# Tuning an antibody against an XVIPCD domain

The target was an XVIPCD domain-containing protein from Xanthomonadaceae, and the sequence used may represent just one of its domains.

Target sequence: MPGREHPLFEQAMRGLDKLGPEAGGYRNDDEKERIAGALALSAQESTPPLKEIHDVVASKVNGNLFAVWTNPGNNMDMMHTNVDKAQAVNQPLPDSLARLDVAAQNNAQQQDQDQQQAQNRNASAARMA

The binder was an antibody Fv, numbered sequentially along each chain rather than by an antibody convention.

Starting design: VH: EVQLVESGGGLVQPGGSLRLSCAASGFYLEIFDTHWVRQAPGKGLEWVSAIENLDDTTYYADSVKGRFTISRDNSKNTLYLQMNSLRAEDTAVYYCARSTFRSSGSSNLILVWGQGTLVTVSS VL: DIQMTQSPSSLSASVGDRVTITCQASQDISNYLNWYQQKPGKAPKLLIYDADNLQTGVPSRFSGSGSGTDFTFTISSLQPEDIATYYCQQGLEYPVTFGQGTKVEIK

This is the structural model for those sequences.
Amino acid sequence: MPGREHPLFEQAMRGLDKLGPEAGGYRNDDEKERIAGALALSAQESTPPLKEIHDVVASKVNGNLFAVWTNPGNNMDMMHTNVDKAQAVNQPLPDSLARLDVAAQNNAQQQDQDQQQAQNRNASAARMA
Amino acid sequence: EVQLVESGGGLVQPGGSLRLSCAASGFYLEIFDTHWVRQAPGKGLEWVSAIENLDDTTYYADSVKGRFTISRDNSKNTLYLQMNSLRAEDTAVYYCARSTFRSSGSSNLILVWGQGTLVTVSS
Amino acid sequence: DIQMTQSPSSLSASVGDRVTITCQASQDISNYLNWYQQKPGKAPKLLIYDADNLQTGVPSRFSGSGSGTDFTFTISSLQPEDIATYYCQQGLEYPVTFGQGTKVEIK
């Protein structure tokens, strides 16, 4: 199935494996993959998108799962997103994976545009100095 | 940008009450241990209270147990300290603080500090 | 509870001097020892975490060492902007505890 090799999906799967079935909210591999798909998609669609998923943690007092990225060079620089376990386990995996592919394409186009805009701003700033 | 902003300090009589607020921005309070740390004028840092990440478990310094209550409202991304039965020795600047993210095995490292709010307990 | 004893309580040194501050824990805290700088009227700022790790953006003249119960904080060449009070803090367990502080001044 396309999208299974997406880095965010694999990282979400590893985070859910480490977290375990009770805290992760899954009873079998199918449910785990659905939750991983939902979590990966939430990470990709965040503003800004998470670069990687380093950790998956679960609330002990509500249904939230969190994906967390921490900048290895600056522990003040973190990104995170969340899903509700009950909603995530009912989100069909094919839908998540299809949207994950689209989001990856859109992010690549946006990074190219952001890089061009940053280069244009730097050139303008240099002329004004 | 990661920021903590305290409010609610002021002058209060002994035996009175105050509630301090700490508004967080740039991160979810829920995923970090969060703390109140105080500093009496001219004195050192004294840890007051904490609430655990992802959990409602709370901890208190012996000097405030039974009088102070820490809480977190995740929907407002705000930490609170309810202070009752205030005494002159509670006079201090109160800092809101956040730990680093802990996934396992890390020290309880207080990383992000607010600028503090002054509480004066005087008759 | 883990008590943190910090020495000295204050010191004066000249610009360029090597400054050493020690911190002793009442029990083994492994490497869970952090160092903070606090300038007058400001919130504390983390300098060193887990005994010997330099926090991002902190000048390399600051360093830490030790494990177990005995820890050392060093400023290799004191600068005028280093006038502050320095605190150690154990991060092993609740309640969190700080040393009483060391005030550093320039002669």

The site spanned target strands carrying D55, V57, F66, V68, M78 and H80, with loops around K60 and N75. All three heavy-chain CDRs reached it, along with light-chain CDR-L2. Structures and binding changes alike came from computer predictions, not measurements. Each round made one change to the parent, the best design up to that point.

## Round 1: heavy-chain F27L

F27, in CDR-H1, only grazed target H80 and was changed to leucine. The variant was predicted to bind more weakly and was dropped. Leucine grazed H80 too, so the contacts did not explain the loss. The aromatic ring may have supported the loop's shape.

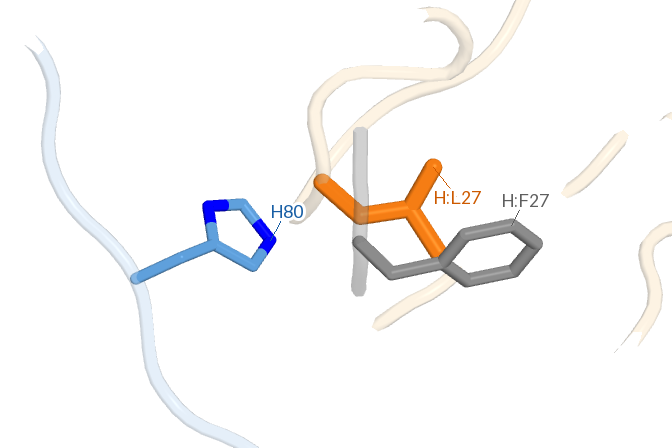
Heavy-chain F27L near target H80, with the old side chain gray, the new one orange and target residues blue. Here and below, any dashes link polar atoms that lie close in one sampled model; the description keeps to bonds found in a majority of the models.

## Round 2: heavy-chain F32W

Further along CDR-H1, F32 packed against target M78. With tryptophan there, the design was predicted to bind far more weakly, and the parent stayed. No reliable bound arrangement emerged, so any explanation is tentative, but the larger double ring may not have fitted.

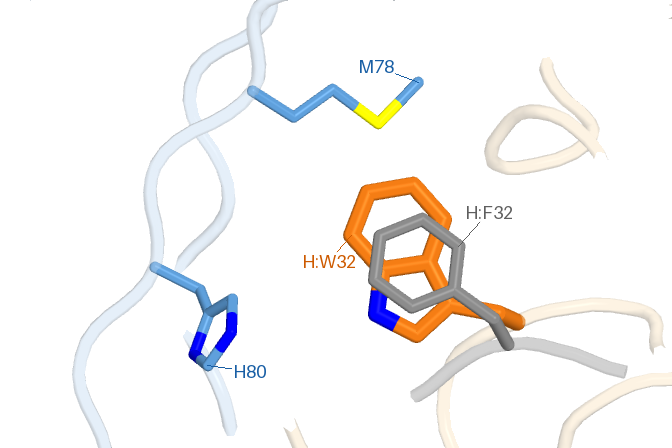
Heavy-chain F32W with target M78 and H80.

## Round 3: heavy-chain T100E

T100, in CDR-H3, made only slight contact with target N75. Changing it to glutamate gave a design predicted to bind more tightly, which became the parent. Glutamate added length and a negative charge yet still only brushed N75, so no direct contact accounted for the gain.

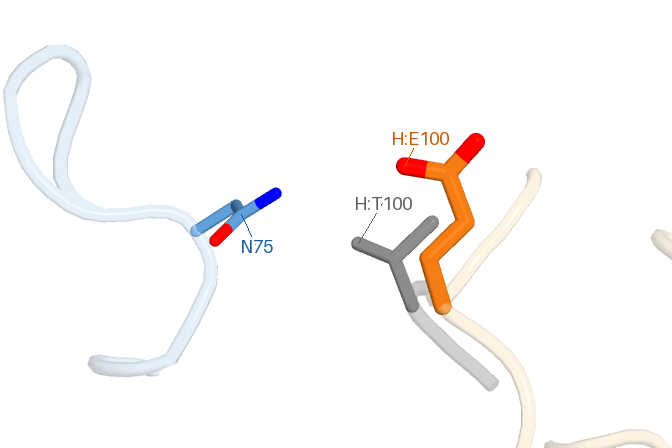
Heavy-chain T100E beside target N75.

## Round 4: heavy-chain L54V

L54, in CDR-H2, rested on target V57, A58, S59 and F66, and its backbone hydrogen-bonded to that of target K60. Valine in its place was predicted to bind far more weakly and was discarded. The model could not place this variant with confidence. Valine is shorter and branches nearer the backbone, so it probably could not fill the same space.

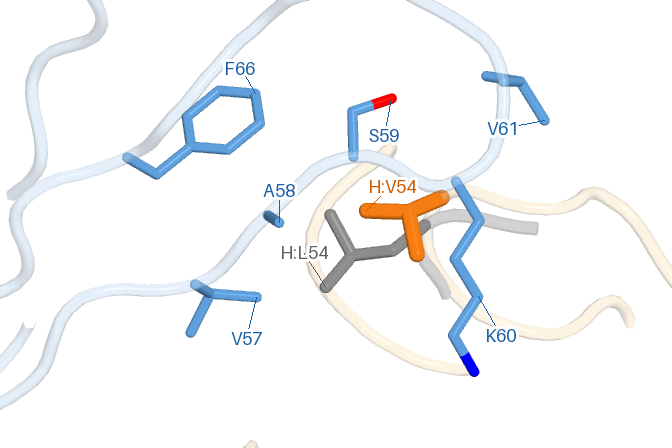
Heavy-chain L54V among target V57, A58, S59, K60, V61 and F66.

## Round 5: heavy-chain F32M

The CDR-H1 phenylalanine lying against target M78 was changed to methionine. Predicted binding weakened, so F32 remained. Methionine still packed on M78, but heavy-chain Y28 lost its contact with target T81, and heavy-chain D56 with target V61. Together with round 2, this suggested that a rigid ring of phenylalanine's size helped seat the binder.

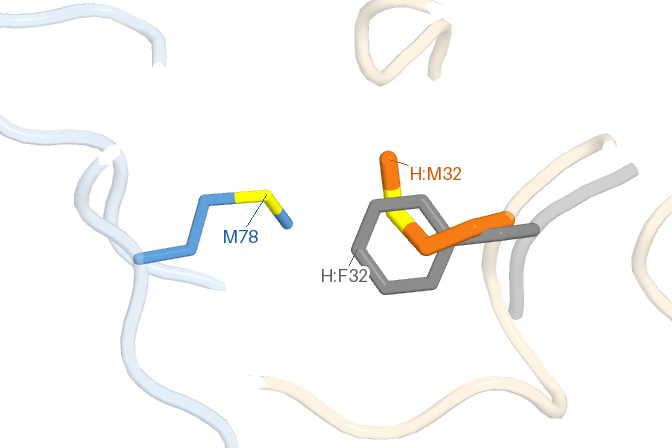
Heavy-chain F32M against target M78.

## Round 6: heavy-chain Y28H

In the parent, Y28 of CDR-H1 packed on target F66, H80, T81 and N82, with a hydrogen bond to N82 and a backbone hydrogen bond to H80. The histidine variant was predicted to bind more tightly and was carried forward alongside T100E. H28 kept the packing on F66 and H80 and the backbone bond, but lost the T81 and N82 contacts in this model. The smaller ring may have sat more comfortably, though the contacts alone did not explain the improvement.

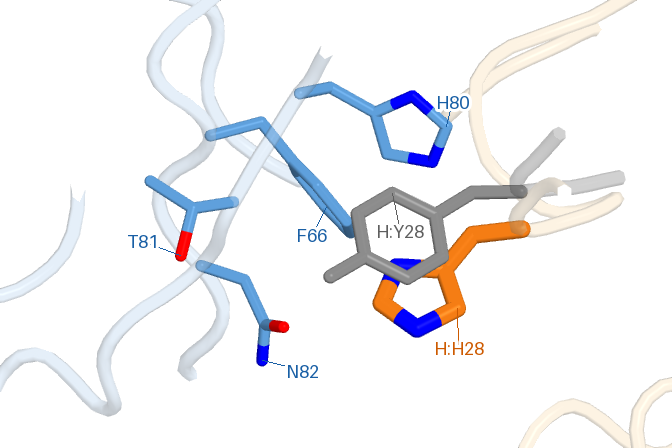
Heavy-chain Y28H with target F66, H80, T81 and N82.

## Round 7: heavy-chain I31Y

I31, in CDR-H1, lay against the rings of target F66 and H80. Changing it to tyrosine led to far weaker predicted binding, and the parent was kept. The variant had no dependable modelled placement. A long, flat side chain plausibly crowded a space suited to compact isoleucine.

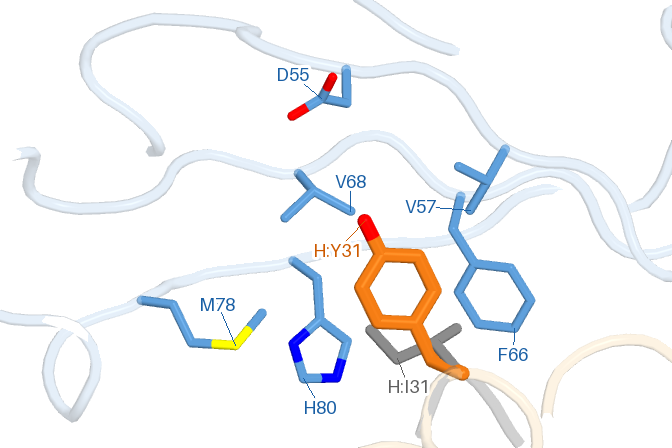
Heavy-chain I31Y, overlaid on the parent's pose, with target D55, V57, F66, V68, M78 and H80.

## Round 8: heavy-chain L109Y

L109, in CDR-H3, just reached target N75 and was changed to tyrosine. This design was predicted to bind more weakly and was set aside. Y109 did form a hydrogen bond to N75. Such a bond replaces bonds to water, however, and may have gained too little to offset the cost of accommodating the ring.

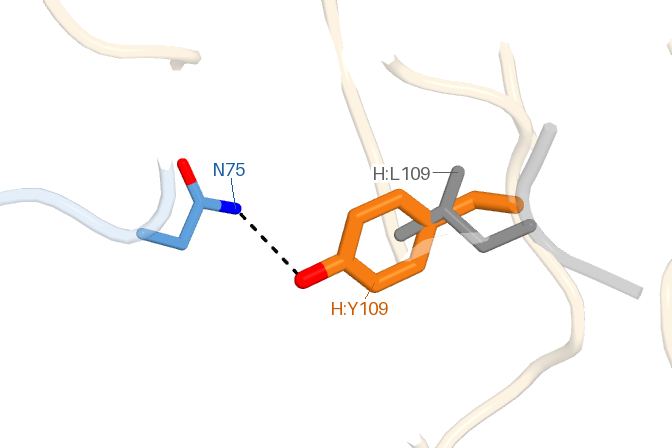
Heavy-chain L109Y beside target N75.

## Round 9: heavy-chain L54M

L54, the CDR-H2 residue covering target V57, A58, S59 and F66, was changed to methionine. The result was predicted to bind far more weakly, so leucine stayed. Methionine kept all those contacts and the backbone bond to target K60, leaving no obvious cause. As with valine, shape may have mattered more than hydrophobicity alone.

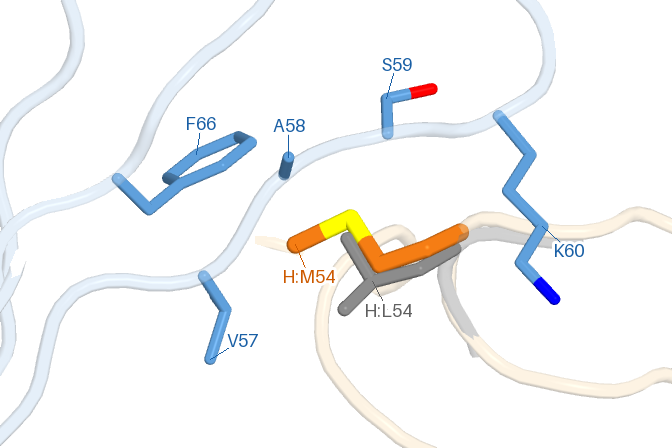
Heavy-chain L54M among target V57, A58, S59, K60 and F66.

## Round 10: heavy-chain D55S

Heavy-chain D55, in CDR-H2, packed on target K60 and formed a salt bridge with it. With serine there, predicted binding was about the same, and the parent was retained. Serine kept the packing but lost the charge pair.

Elsewhere, heavy-chain F32 gained contact with target H80, and heavy-chain E100 and L109 with target M76. Heavy-chain F101 and S103 stopped packing on target D55, and heavy-chain L111 on target N75. Either the salt bridge contributed little or these shifts made up for it.

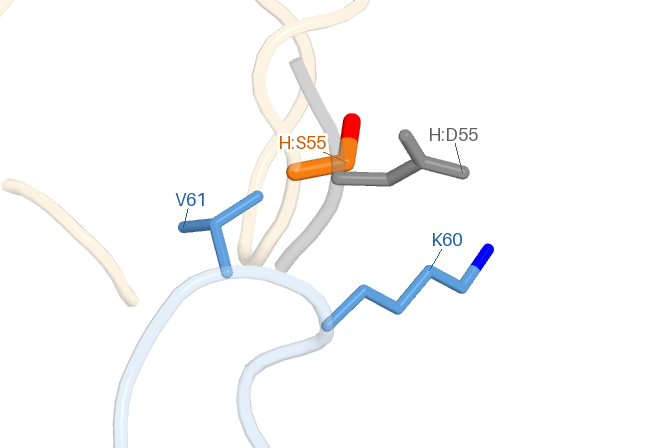
Heavy-chain D55S near target K60 and V61.

## Round 11: heavy-chain I31V

I31, on target F66 and H80, was shortened by one carbon to valine. The model predicted far weaker binding, and the change was rejected. Valine still touched both rings, though perhaps less snugly. With tyrosine also disfavored, this CDR-H1 position appeared to need a close match in size.

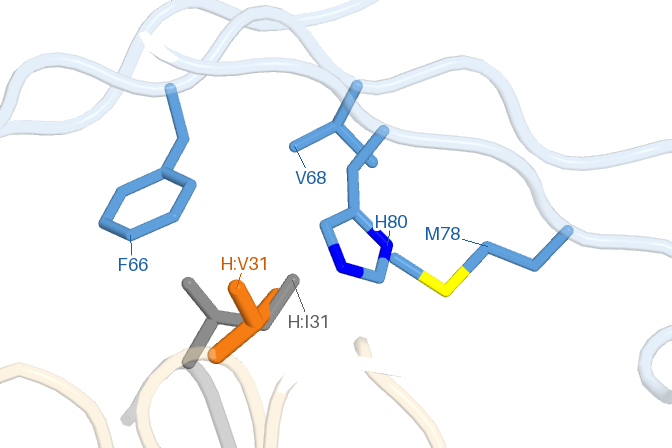
Heavy-chain I31V with target F66, V68, M78 and H80.

## Round 12: heavy-chain F101N

F101, in CDR-H3, packed on target D55, V57, V68 and M78. Asparagine here was predicted to bind far more weakly, leaving the parent in place. The bound arrangement became uncertain. A small polar amide was probably a poor substitute for a ring on this largely hydrophobic patch.

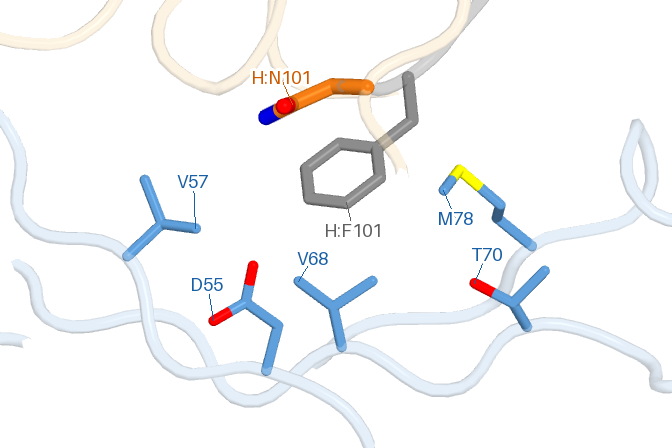
Heavy-chain F101N with target D55, V57, V68, T70 and M78.

## Round 13: heavy-chain S103G

S103, in CDR-H3, packed on and hydrogen-bonded to target D55. Changing it to glycine left predicted binding essentially unchanged, so serine was kept. Glycine only skimmed target D55 and V57, suggesting that the serine's hydrogen bond added little.

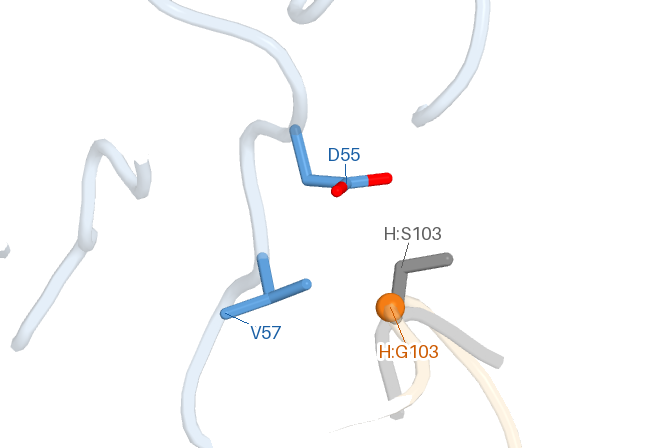
Heavy-chain S103G near target D55 and V57.

## Round 14: heavy-chain L54A

L54 of CDR-H2, packed on target V57, A58, S59 and F66, was trimmed to alanine. This variant was predicted to bind far more weakly and was not kept. No trustworthy complex was modelled, but a lone methyl group would likely leave a gap. Valine, methionine and alanine all pointed to a spot matched to leucine's length and branching.

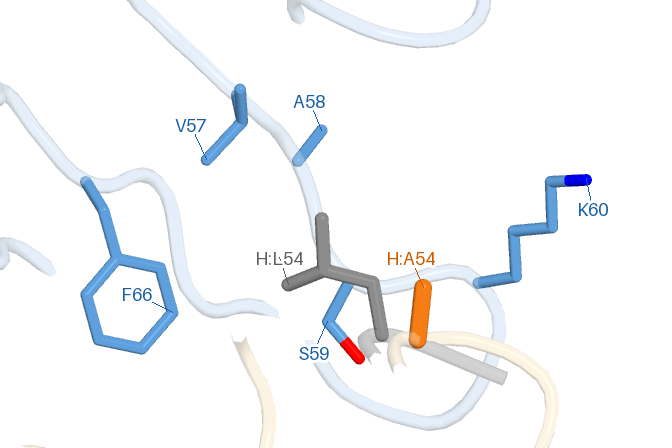
Heavy-chain L54A, overlaid on the parent's pose, among target V57, A58, S59, K60 and F66.

## Round 15: heavy-chain F101Y

F101, the CDR-H3 ring on target D55, V57, V68 and M78, was changed to tyrosine. The design was predicted to bind more tightly and became the new parent. Y101 hydrogen-bonded to target D55 and packed on V68, T70 and M78, though no longer on V57. Unlike asparagine, tyrosine kept the ring while offering the aspartate a polar partner, which probably explained the gain.

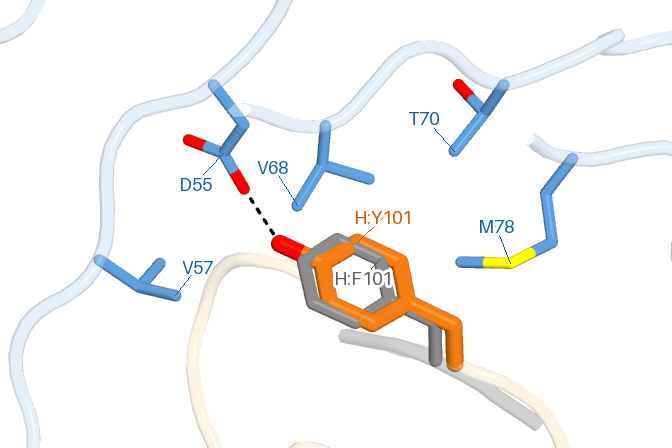
Heavy-chain F101Y with target D55, V57, V68, T70 and M78.

## Round 16: heavy-chain E30S

E30, in CDR-H1, hydrogen-bonded to target S59, N62 and N64 and packed on F66. Its change to serine was predicted to weaken binding greatly, so the parent stood. The model found no convincing placement for the variant. Serine was probably too short to span the polar groups that glutamate had reached.

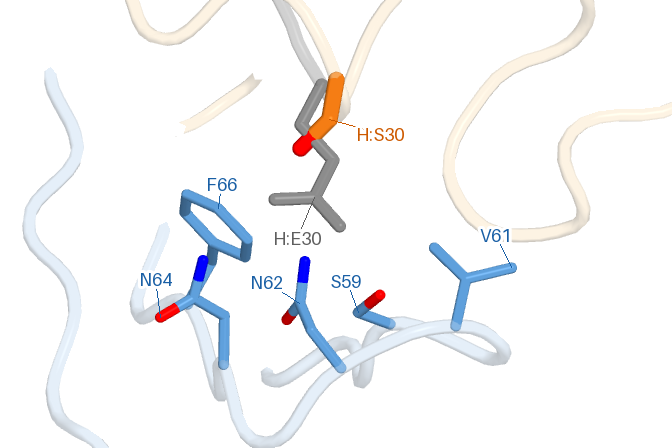
Heavy-chain E30S, overlaid on the parent's pose, with target S59, V61, N62, N64 and F66.

## The final design

The best design came from round 15 and carried heavy-chain Y28H, T100E and F101Y. It was predicted to bind far more tightly than the starting design. Its interface was modelled with confidence, and in it H28 also hydrogen-bonded to target N82.

Final design: VH: EVQLVESGGGLVQPGGSLRLSCAASGFHLEIFDTHWVRQAPGKGLEWVSAIENLDDTTYYADSVKGRFTISRDNSKNTLYLQMNSLRAEDTAVYYCARSEYRSSGSSNLILVWGQGTLVTVSS VL: DIQMTQSPSSLSASVGDRVTITCQASQDISNYLNWYQQKPGKAPKLLIYDADNLQTGVPSRFSGSGSGTDFTFTISSLQPEDIATYYCQQGLEYPVTFGQGTKVEIK

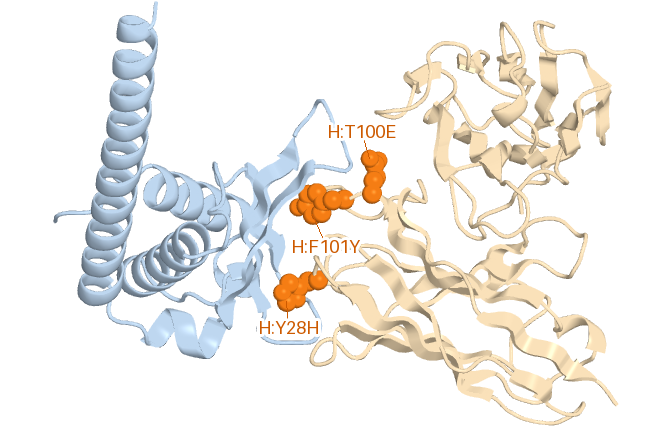
The final complex, with the target pale blue, the binder pale orange and the changed side chains as orange spheres.

## What this target wants

The predictions favored closely fitted heavy-chain side chains over the target's strands: L54 on target V57 and F66, I31 on target F66 and H80, and F32 on target M78. At heavy-chain 101 they favored an aromatic ring, best of those tried a tyrosine that could bond to target D55. Heavy-chain 30 appeared to need glutamate's reach to target S59, N62 and N64.

Histidine at heavy-chain 28, glutamate at 100 and phenylalanine at 27 were also preferred, for less clear reasons. Heavy-chain D55 and S103 each tolerated a smaller residue. Light-chain Q55 and T56 met target N75 and N74 but were never varied.

The predictions argued against resizing or reshaping heavy-chain 31, 32 and 54, shortening 30, removing the ring at 101, or adding tyrosine at 109. A hydrogen bond was not enough by itself to improve predicted binding, and was most promising when it accompanied good packing.